Designing a minibinder for a PrtN family protein

The target is a pyocin activator PrtN family protein from Xanthomonadales.

Target sequence: MRMFLIACEYGSTTVPLARCAELFGYSPDEAAKRAARAALPVPAFRCGSQKSPWLINVEDLADYLENQRRQALQEWRKVNGPTYQLS

Starting binder: SKDMKQLAKDLRKLEKLSDEFEAADDKEAKKLKKKIRKLTIDIYKKALKYAKRNPKDARFYGLVAKSLKNFLNDLDNAPDSQLKQVVRDFWDV

The two are predicted to dock like this:
């Protein structure tokens, strides 16, 4: 929910990467370095010069997090799923 | 947009209640849970309304509504011992 609140306050579904960097486990500076080499799990872009902030789309971030959740659930079920069906 | 500004105000209210809930004792937490649930329902209805009247942002408002509905389901079905974690997880994403 915090990413959606940030977007609402910013007035756009496109938000500064620095506000969301901790969701990827990075400092704002580390996130910017990874954005510059396309090493983030979502597309990042700048409108204008190198001095412009890196931006991400909150909807792309939401899809990434949902995919991570689904993958984690699939891995959990590989370990735990068969034990629930033994009888 | 004006709808985004209103949604921001409502979500900030919900965040404030959520912070109070995490700091509350058991008696106060039960009262705050009821307030959080009521406000979450109100915001959910607004998100659906905003999706219909803002076609360009309909996907965004739909994702907000889905997150709020999942949160309501967790609030109603999780044991009381897990509710602080349910609220924390809702905001961490």
């Amino acid at each position: 929910m915090r990413m959606f609140l940030i977007a609402c306050e910013y007035g756009s579904t496109t938000v500064p990467l620095a506000r969301c960097a901790e969701l990827f486990g990075y400092s704002p500076d580390e996130a910017a370095k990874r954005a510059a080499r396309a090493a983030l799990p979502v597309p990042a872009f700048r409108c204008g010069s190198q001095k412009s902030p890196w931006l991400i789309n909150v909807e792309d971030l939401a899809d990434y997090l949902e995919n991570q959740r689904r993958q984690a659930l699939q891995e959990w079920r590989k370990v735990n799923g068969p034990t629930y069906q033994l009888s | 947009s004006k709808d985004m500004k209103q949604l921001a105000k409502d979500l900030r209210k919900l965040e404030k209640l959520s912070d109070e809930f995490e700091a509350a004792d058991d008696k106060e937490a039960k009262k705050l849970k009821k307030k959080i649930r009521k406000l979450t329902i109100d915001i959910y209805k607004k998100a659906l309304k905003y999706a219909k009247r803002n076609p360009k942002d309909a996907r965004f408002y739909g994702l907000v509504a889905k997150s709020l509905k999942n949160f309501l389901n967790d609030l109603d079905n999780a044991p009381d011992s897990q509710l602080k974690q349910v609220v924390r997880d809702f905001w961490d994403v």

Every structure and outcome here comes from computational prediction, and none has been measured in an experiment.

What does F60Y+L63G do to the starting binder? Its Phe60 rests against target Phe4, Ala7, Cys8, Thr13 and Glu59, and its Leu63 against target Phe4 and Glu59. The mutant comes out behind in the prediction, with no reliable bound structure. The added hydroxyl may fit poorly, or glycine may cost both packing and helix stability.

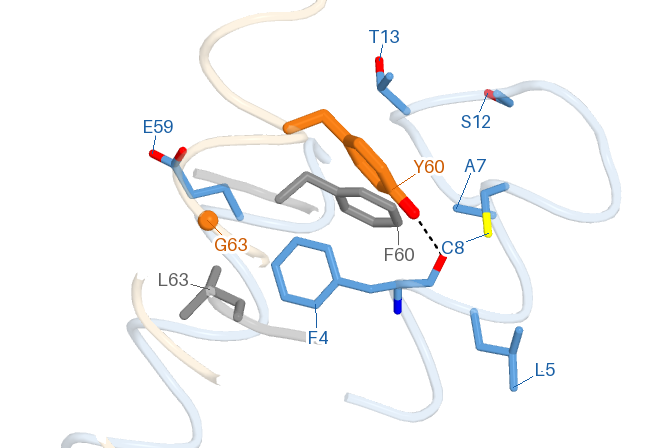
F60Y+L63G near target Phe4, Cys8 and Glu59, with old side chains gray, new ones orange and target residues blue. In every panel, a dashed line is a polar contact in that particular model; the discussion ignores those that don't recur across predictions.

How does V64I+D92E fare? Binder Val64 touches target Phe4, while Asp92 only grazes target Leu23. Predicted binding is about the same, and the starting design is retained. Both new residues keep those contacts and binder Phe60 reaches target Val58, so these conservative changes seem tolerated.

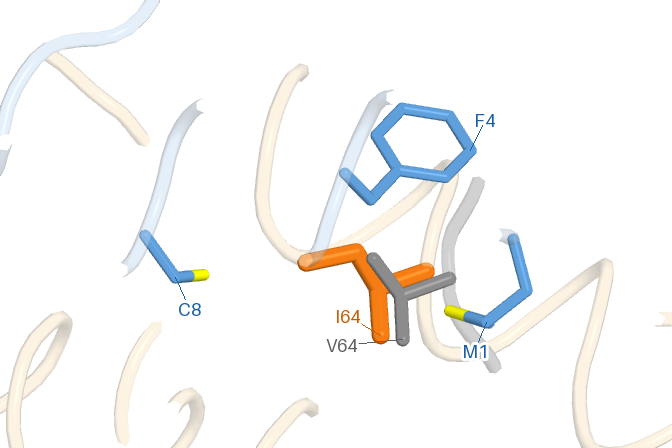
V64I beside target Met1, Phe4 and Cys8.

What about F60G+S67T? Binder Phe60 covers the patch around target Phe4 and Cys8, and Ser67 brushes target Met1 and Phe4. The pair is predicted to diminish binding. No dependable placement emerges, plausibly because glycine leaves that patch bare, though threonine may contribute.

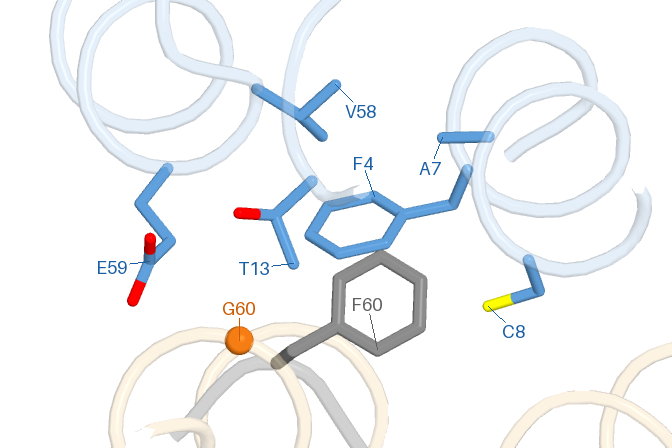
F60G facing target Phe4, Ala7, Cys8 and Thr13.

What follows from L11F+E15I+R59L? Binder Leu11 meets target Met1 and Leu5, Glu15 skims target Leu5, and Arg59 lies against target Glu59 and forms a salt bridge with Asp63. These substitutions are predicted to destabilize the complex, whose arrangement becomes uncertain. Leucine cannot keep the salt bridge, which is one possible cause.

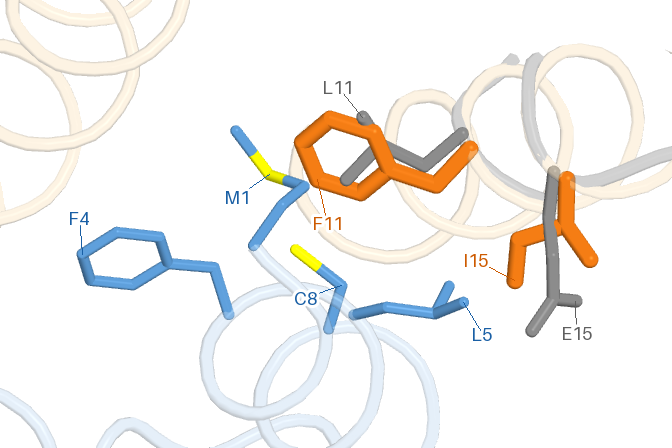
L11F+E15I overlaid on the earlier pose, near target Met1, Phe4 and Leu5.

How does the binder respond to A8V+L11I? Its Ala8 contacts target Cys8 and Glu9, and its Leu11 contacts target Met1 and Leu5. In the prediction this mutant comes out behind the starting design and cannot be placed with confidence. Both new side chains branch close to the backbone, which may suit the first helix poorly.

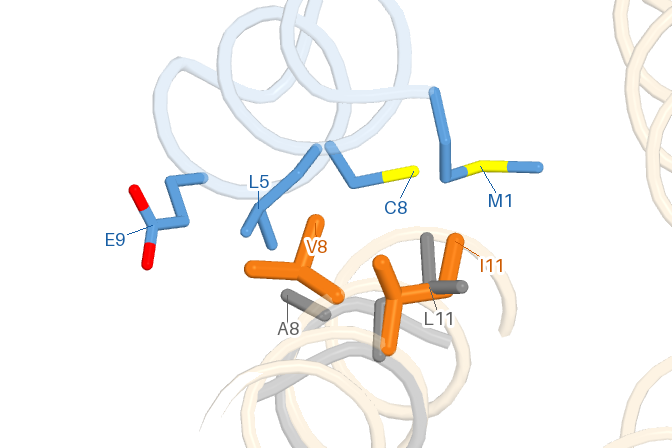
A8V+L11I overlaid on the earlier pose, near target Met1, Leu5, Cys8 and Glu9.

What happens with M4F+P79F? Binder Met4 lies against target Cys8 and Gly11, while Pro79, in a loop, has no lasting target contact. The pair is predicted to boost binding and becomes the best design so far. Binder Phe4 keeps methionine's partners, Phe79 finds no steady partner at this stage, Arg59 gains a salt bridge to target Asp60, and Ala8 loses target Glu9. A flat ring may cover Cys8 and Gly11 better, but neither substitution is tested alone.

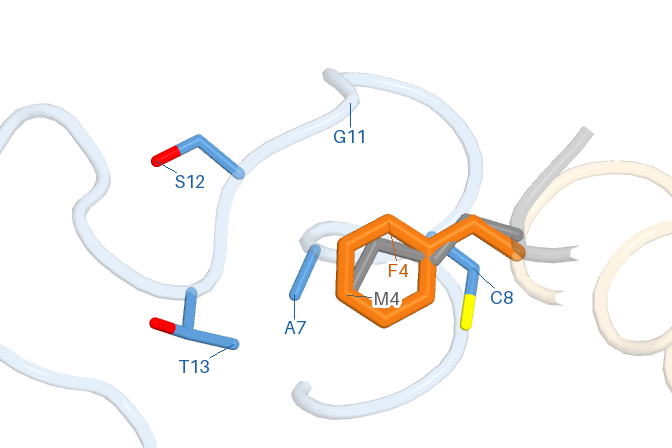
M4F next to target Cys8, Gly11 and Ser12.

What is the effect of F4L+F60L on this new design? Binder Phe4 covers target Cys8 and Gly11, and Phe60 fills the neighboring patch. The mutant comes out far behind in the prediction, without a trustworthy pose. Leucine is also hydrophobic, so ring size or shape probably matters at one or both sites.

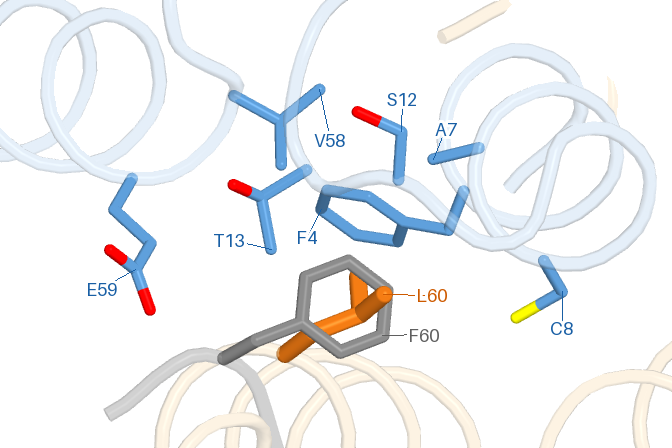
F60L among target Phe4, Ala7, Cys8 and Val58.

What does L11H+V93P change? Binder Leu11 touches target Met1 and Leu5. The terminal Val93 touches target Leu65 and makes backbone hydrogen bonds with target Met1, Arg2 and Met3. The substitutions are predicted to destabilize the complex. His11 keeps only Met1, and Pro93 loses the hydrogen bonds and scarcely reaches Leu65, although binder Asp92 gains a salt bridge to target Arg2. Proline's missing amide hydrogen and the reduced packing are likely reasons.

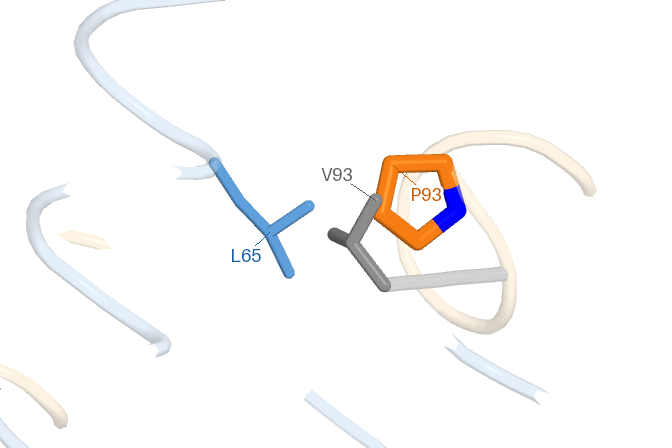
V93P beside target Leu65, with the old binder overlaid on the new pose.

And A8G+D57S+F60K? Binder Ala8 touches target Cys8, Asp57 grazes target Thr13, and Phe60 occupies its largely nonpolar patch. This combination is predicted to diminish binding sharply, and its bound position is unresolved. Burying a charged lysine would probably be costly, and glycine may loosen the first helix.

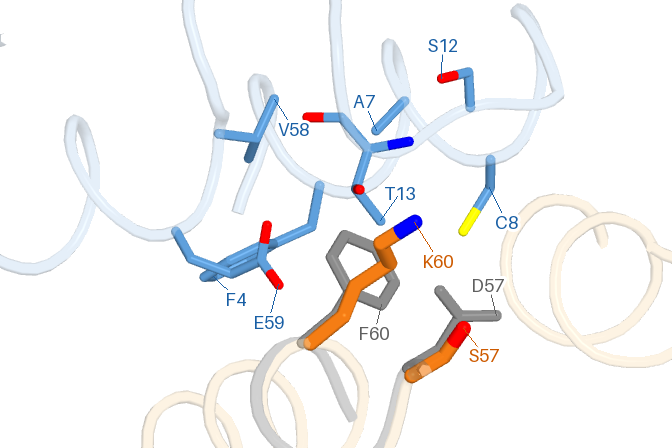
D57S+F60K overlaid on the earlier pose, near target Phe4, Thr13 and Glu59.

How does F4L+K66M compare? Binder Phe4 sits on target Cys8 and Gly11, and Lys66 is near the likewise positive target Arg70. The prediction puts the mutant behind the best design so far and gives no clear pose. Any relief of charge repulsion seems insufficient, perhaps because the ring is lost.

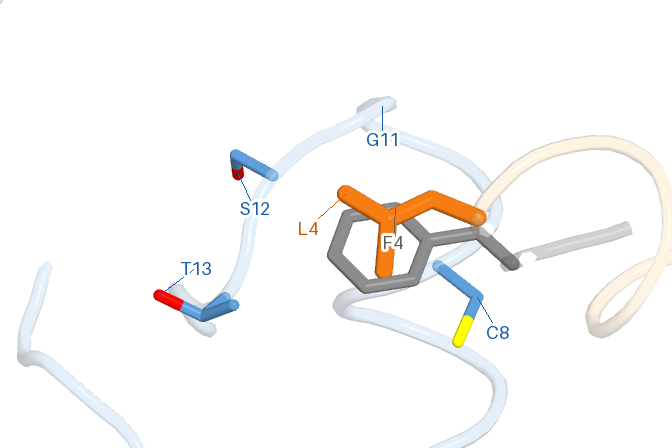
F4L near target Cys8, Gly11 and Thr13.

What if the pair is F4L+E15D? Binder Phe4 again starts on target Cys8 and Gly11, while Glu15 by now forms a salt bridge with target Arg2. The pair is predicted to diminish binding. Yet Leu4 keeps both partners and adds target Ser12, and Asp15 keeps the bridge, so the contacts do not explain the result. Every mutant containing F4L falls behind, which suggests a preference for the ring without proving it.

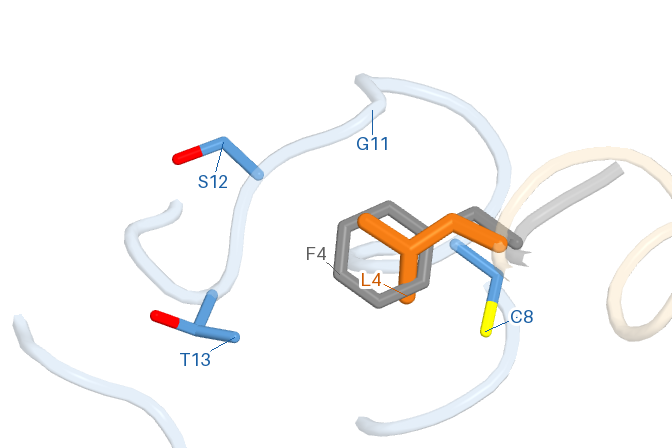
F4L alongside target Cys8, Gly11 and Ser12.

What comes of L11Y+R12H+F90Y? Binder Leu11 touches target Met1 and Leu5. Binder Arg12 touches target Leu5 and pairs with Glu9 but sits near the positive Arg2, and binder Phe90 holds target Met1 through packing and a backbone hydrogen bond. The mutant comes out ahead in the prediction, and all three substitutions are carried forward. Tyr11 now meets target Phe4 and Leu5, His12 keeps Leu5 and hydrogen bonds to Glu9, and Tyr90 keeps its hold on Met1. Binder Ser67 settles against target Met1 and Phe4, while Arg59 loses its bridge to target Asp63. Less repulsion and rearranged packing may both help.

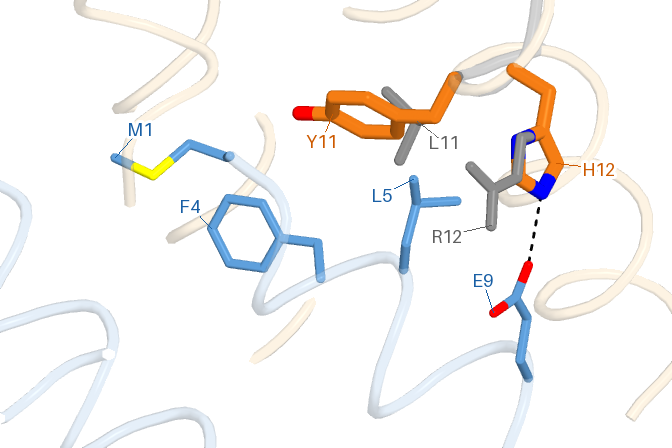
L11Y+R12H near target Phe4, Leu5 and Glu9, with the old binder overlaid on the new pose.

Where does H12R+V93Q lead? Binder His12 contacts target Leu5 and Glu9, while Val93 nestles among target Met1, Met3, Leu65 and Arg69 and bonds to the backbone of Arg2. The change is predicted to destabilize the complex. Arg12 regains its salt bridge to Glu9, but Gln93 retains only Met1 and Arg69, and binder Asn77 and Gln82 let go of target Arg77. Polar glutamine probably suits the greasy Met3 and Leu65 less well than valine.

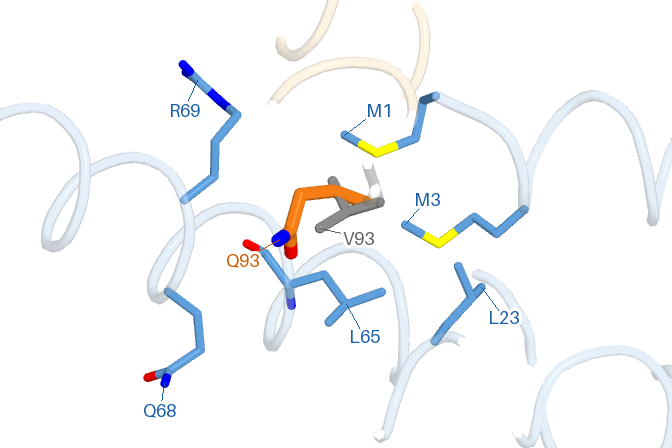
V93Q among target Met1, Met3, Leu65 and Arg69.

What does the prediction make of H12D+F60L? Binder His12 hydrogen bonds to target Glu9, and Phe60 spans its patch, now including target Val58. The mutant comes out far behind, with no credible predicted pose. Aspartate may repel Glu9, and leucine may underfill the space left by the ring.

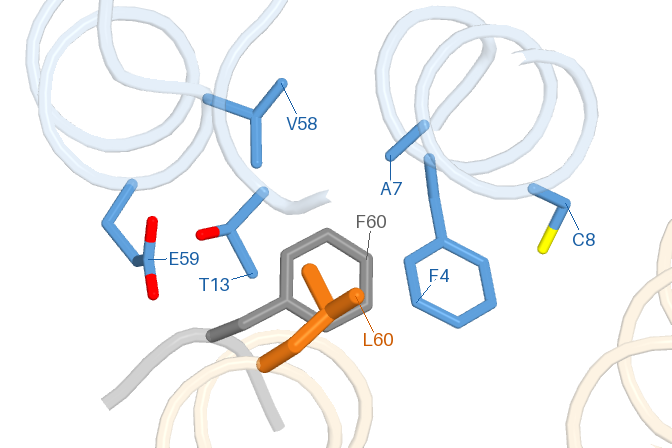
F60L facing target Phe4, Cys8, Val58 and Glu59.

How about D89V+Y90V? In the binder's fourth helix, Asp89 touches target Leu73 and forms a salt bridge with Arg69, while Tyr90 holds target Met1. The pair is predicted to stabilize the complex greatly and joins the best design so far. Val89 gives up the bridge but still lies against Arg69 and Leu73, and Val90 keeps Met1, including the backbone bond, and adds Arg69. Binder Tyr11 and Leu14 also reach Met1, and Arg59 regains target Asp63, though a few contacts elsewhere lapse. Compact nonpolar side chains may let the binder close more snugly around Met1.

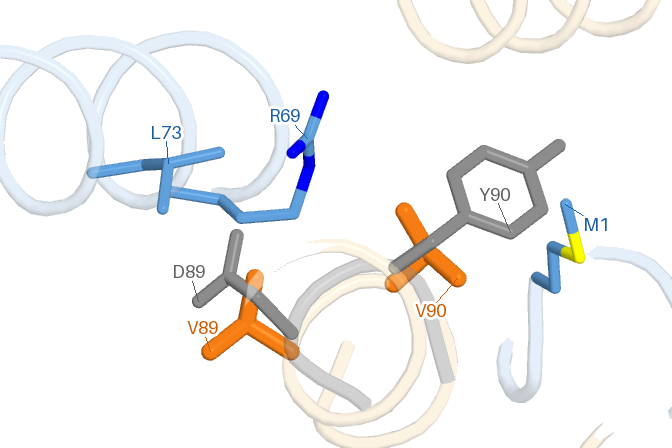
D89V+Y90V beside target Met1, Arg69 and Leu73.

What results from A8Y+L63Y+S67T? Binder Ala8 only skims target Leu5, Cys8 and Glu9. Binder Leu63 touches target Phe4 and Glu59, and Ser67 touches target Phe4 and hydrogen bonds to Glu66. The substitutions are predicted to diminish binding severely. Tyr8 presses on the residues alanine skimmed, and Tyr63 meets target Phe4 and Ala62 and hydrogen bonds to Asp63. However, Thr67 loses Glu66, binder Phe4 loses target Cys8, and His12 loses Leu5 and Glu9. The added bulk may wedge the first helix away from the target.

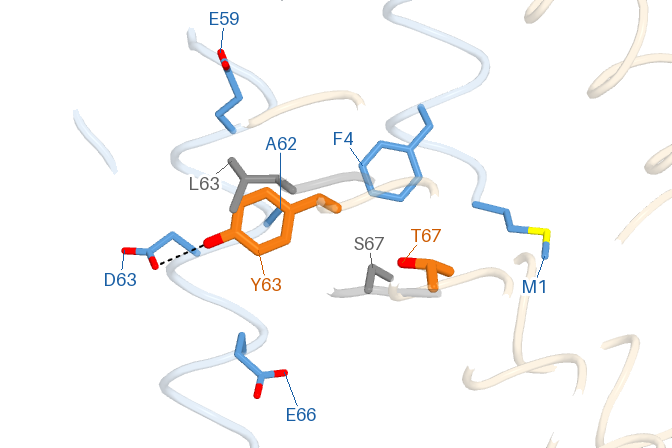
L63Y+S67T near target Phe4, Ala62, Asp63 and Glu66.

Which design is best overall? It carries M4F+L11Y+R12H+P79F+D89V+F90V and comes out far ahead of the starting binder, with a confidently predicted interface.

Final binder: SKDFKQLAKDYHKLEKLSDEFEAADDKEAKKLKKKIRKLTIDIYKKALKYAKRNPKDARFYGLVAKSLKNFLNDLDNAFDSQLKQVVRVVWDV

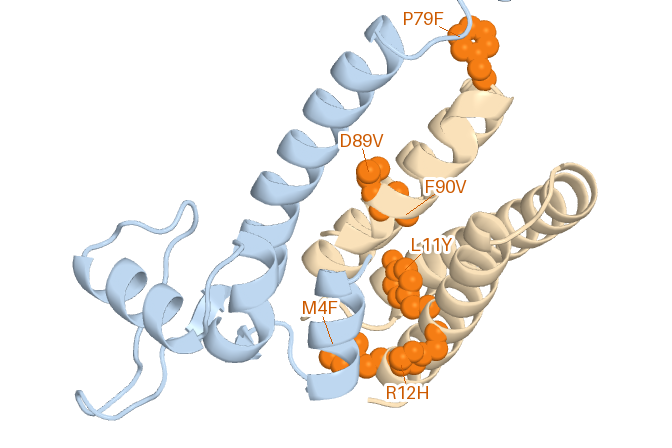
The whole final complex, with the target pale blue, the binder pale orange and side chains that differ from the start as orange spheres.

What does this target want from a binder? The predictions favor hydrophobic cover for target Phe4, Cys8 and their neighbors: phenylalanine at binder positions 4 and 60, supported by Tyr11, Leu63 and valine or isoleucine at 64. At the binder's C-terminal end they favor compact nonpolar residues, with Val89, Val90 and Val93 together covering target Met1, Leu65, Arg69 and Leu73, and the backbone bonding to the target's first residues. Around this core, the modelled complex pairs binder His12 with target Glu9, Glu15 with target Arg2, Arg59 with target Asp60 and Asp63, Ser67 with target Glu66, and Asp74 with target Arg69 and Arg77. Binder Phe79 ends up against target Gly81 and Pro82.

The predictions disfavor mutants that replace binder Phe60, put leucine at 4, put proline or glutamine at 93, or enlarge 8, 63 and 67 together. Because the substitutions all come in combinations, each single-position preference remains an inference.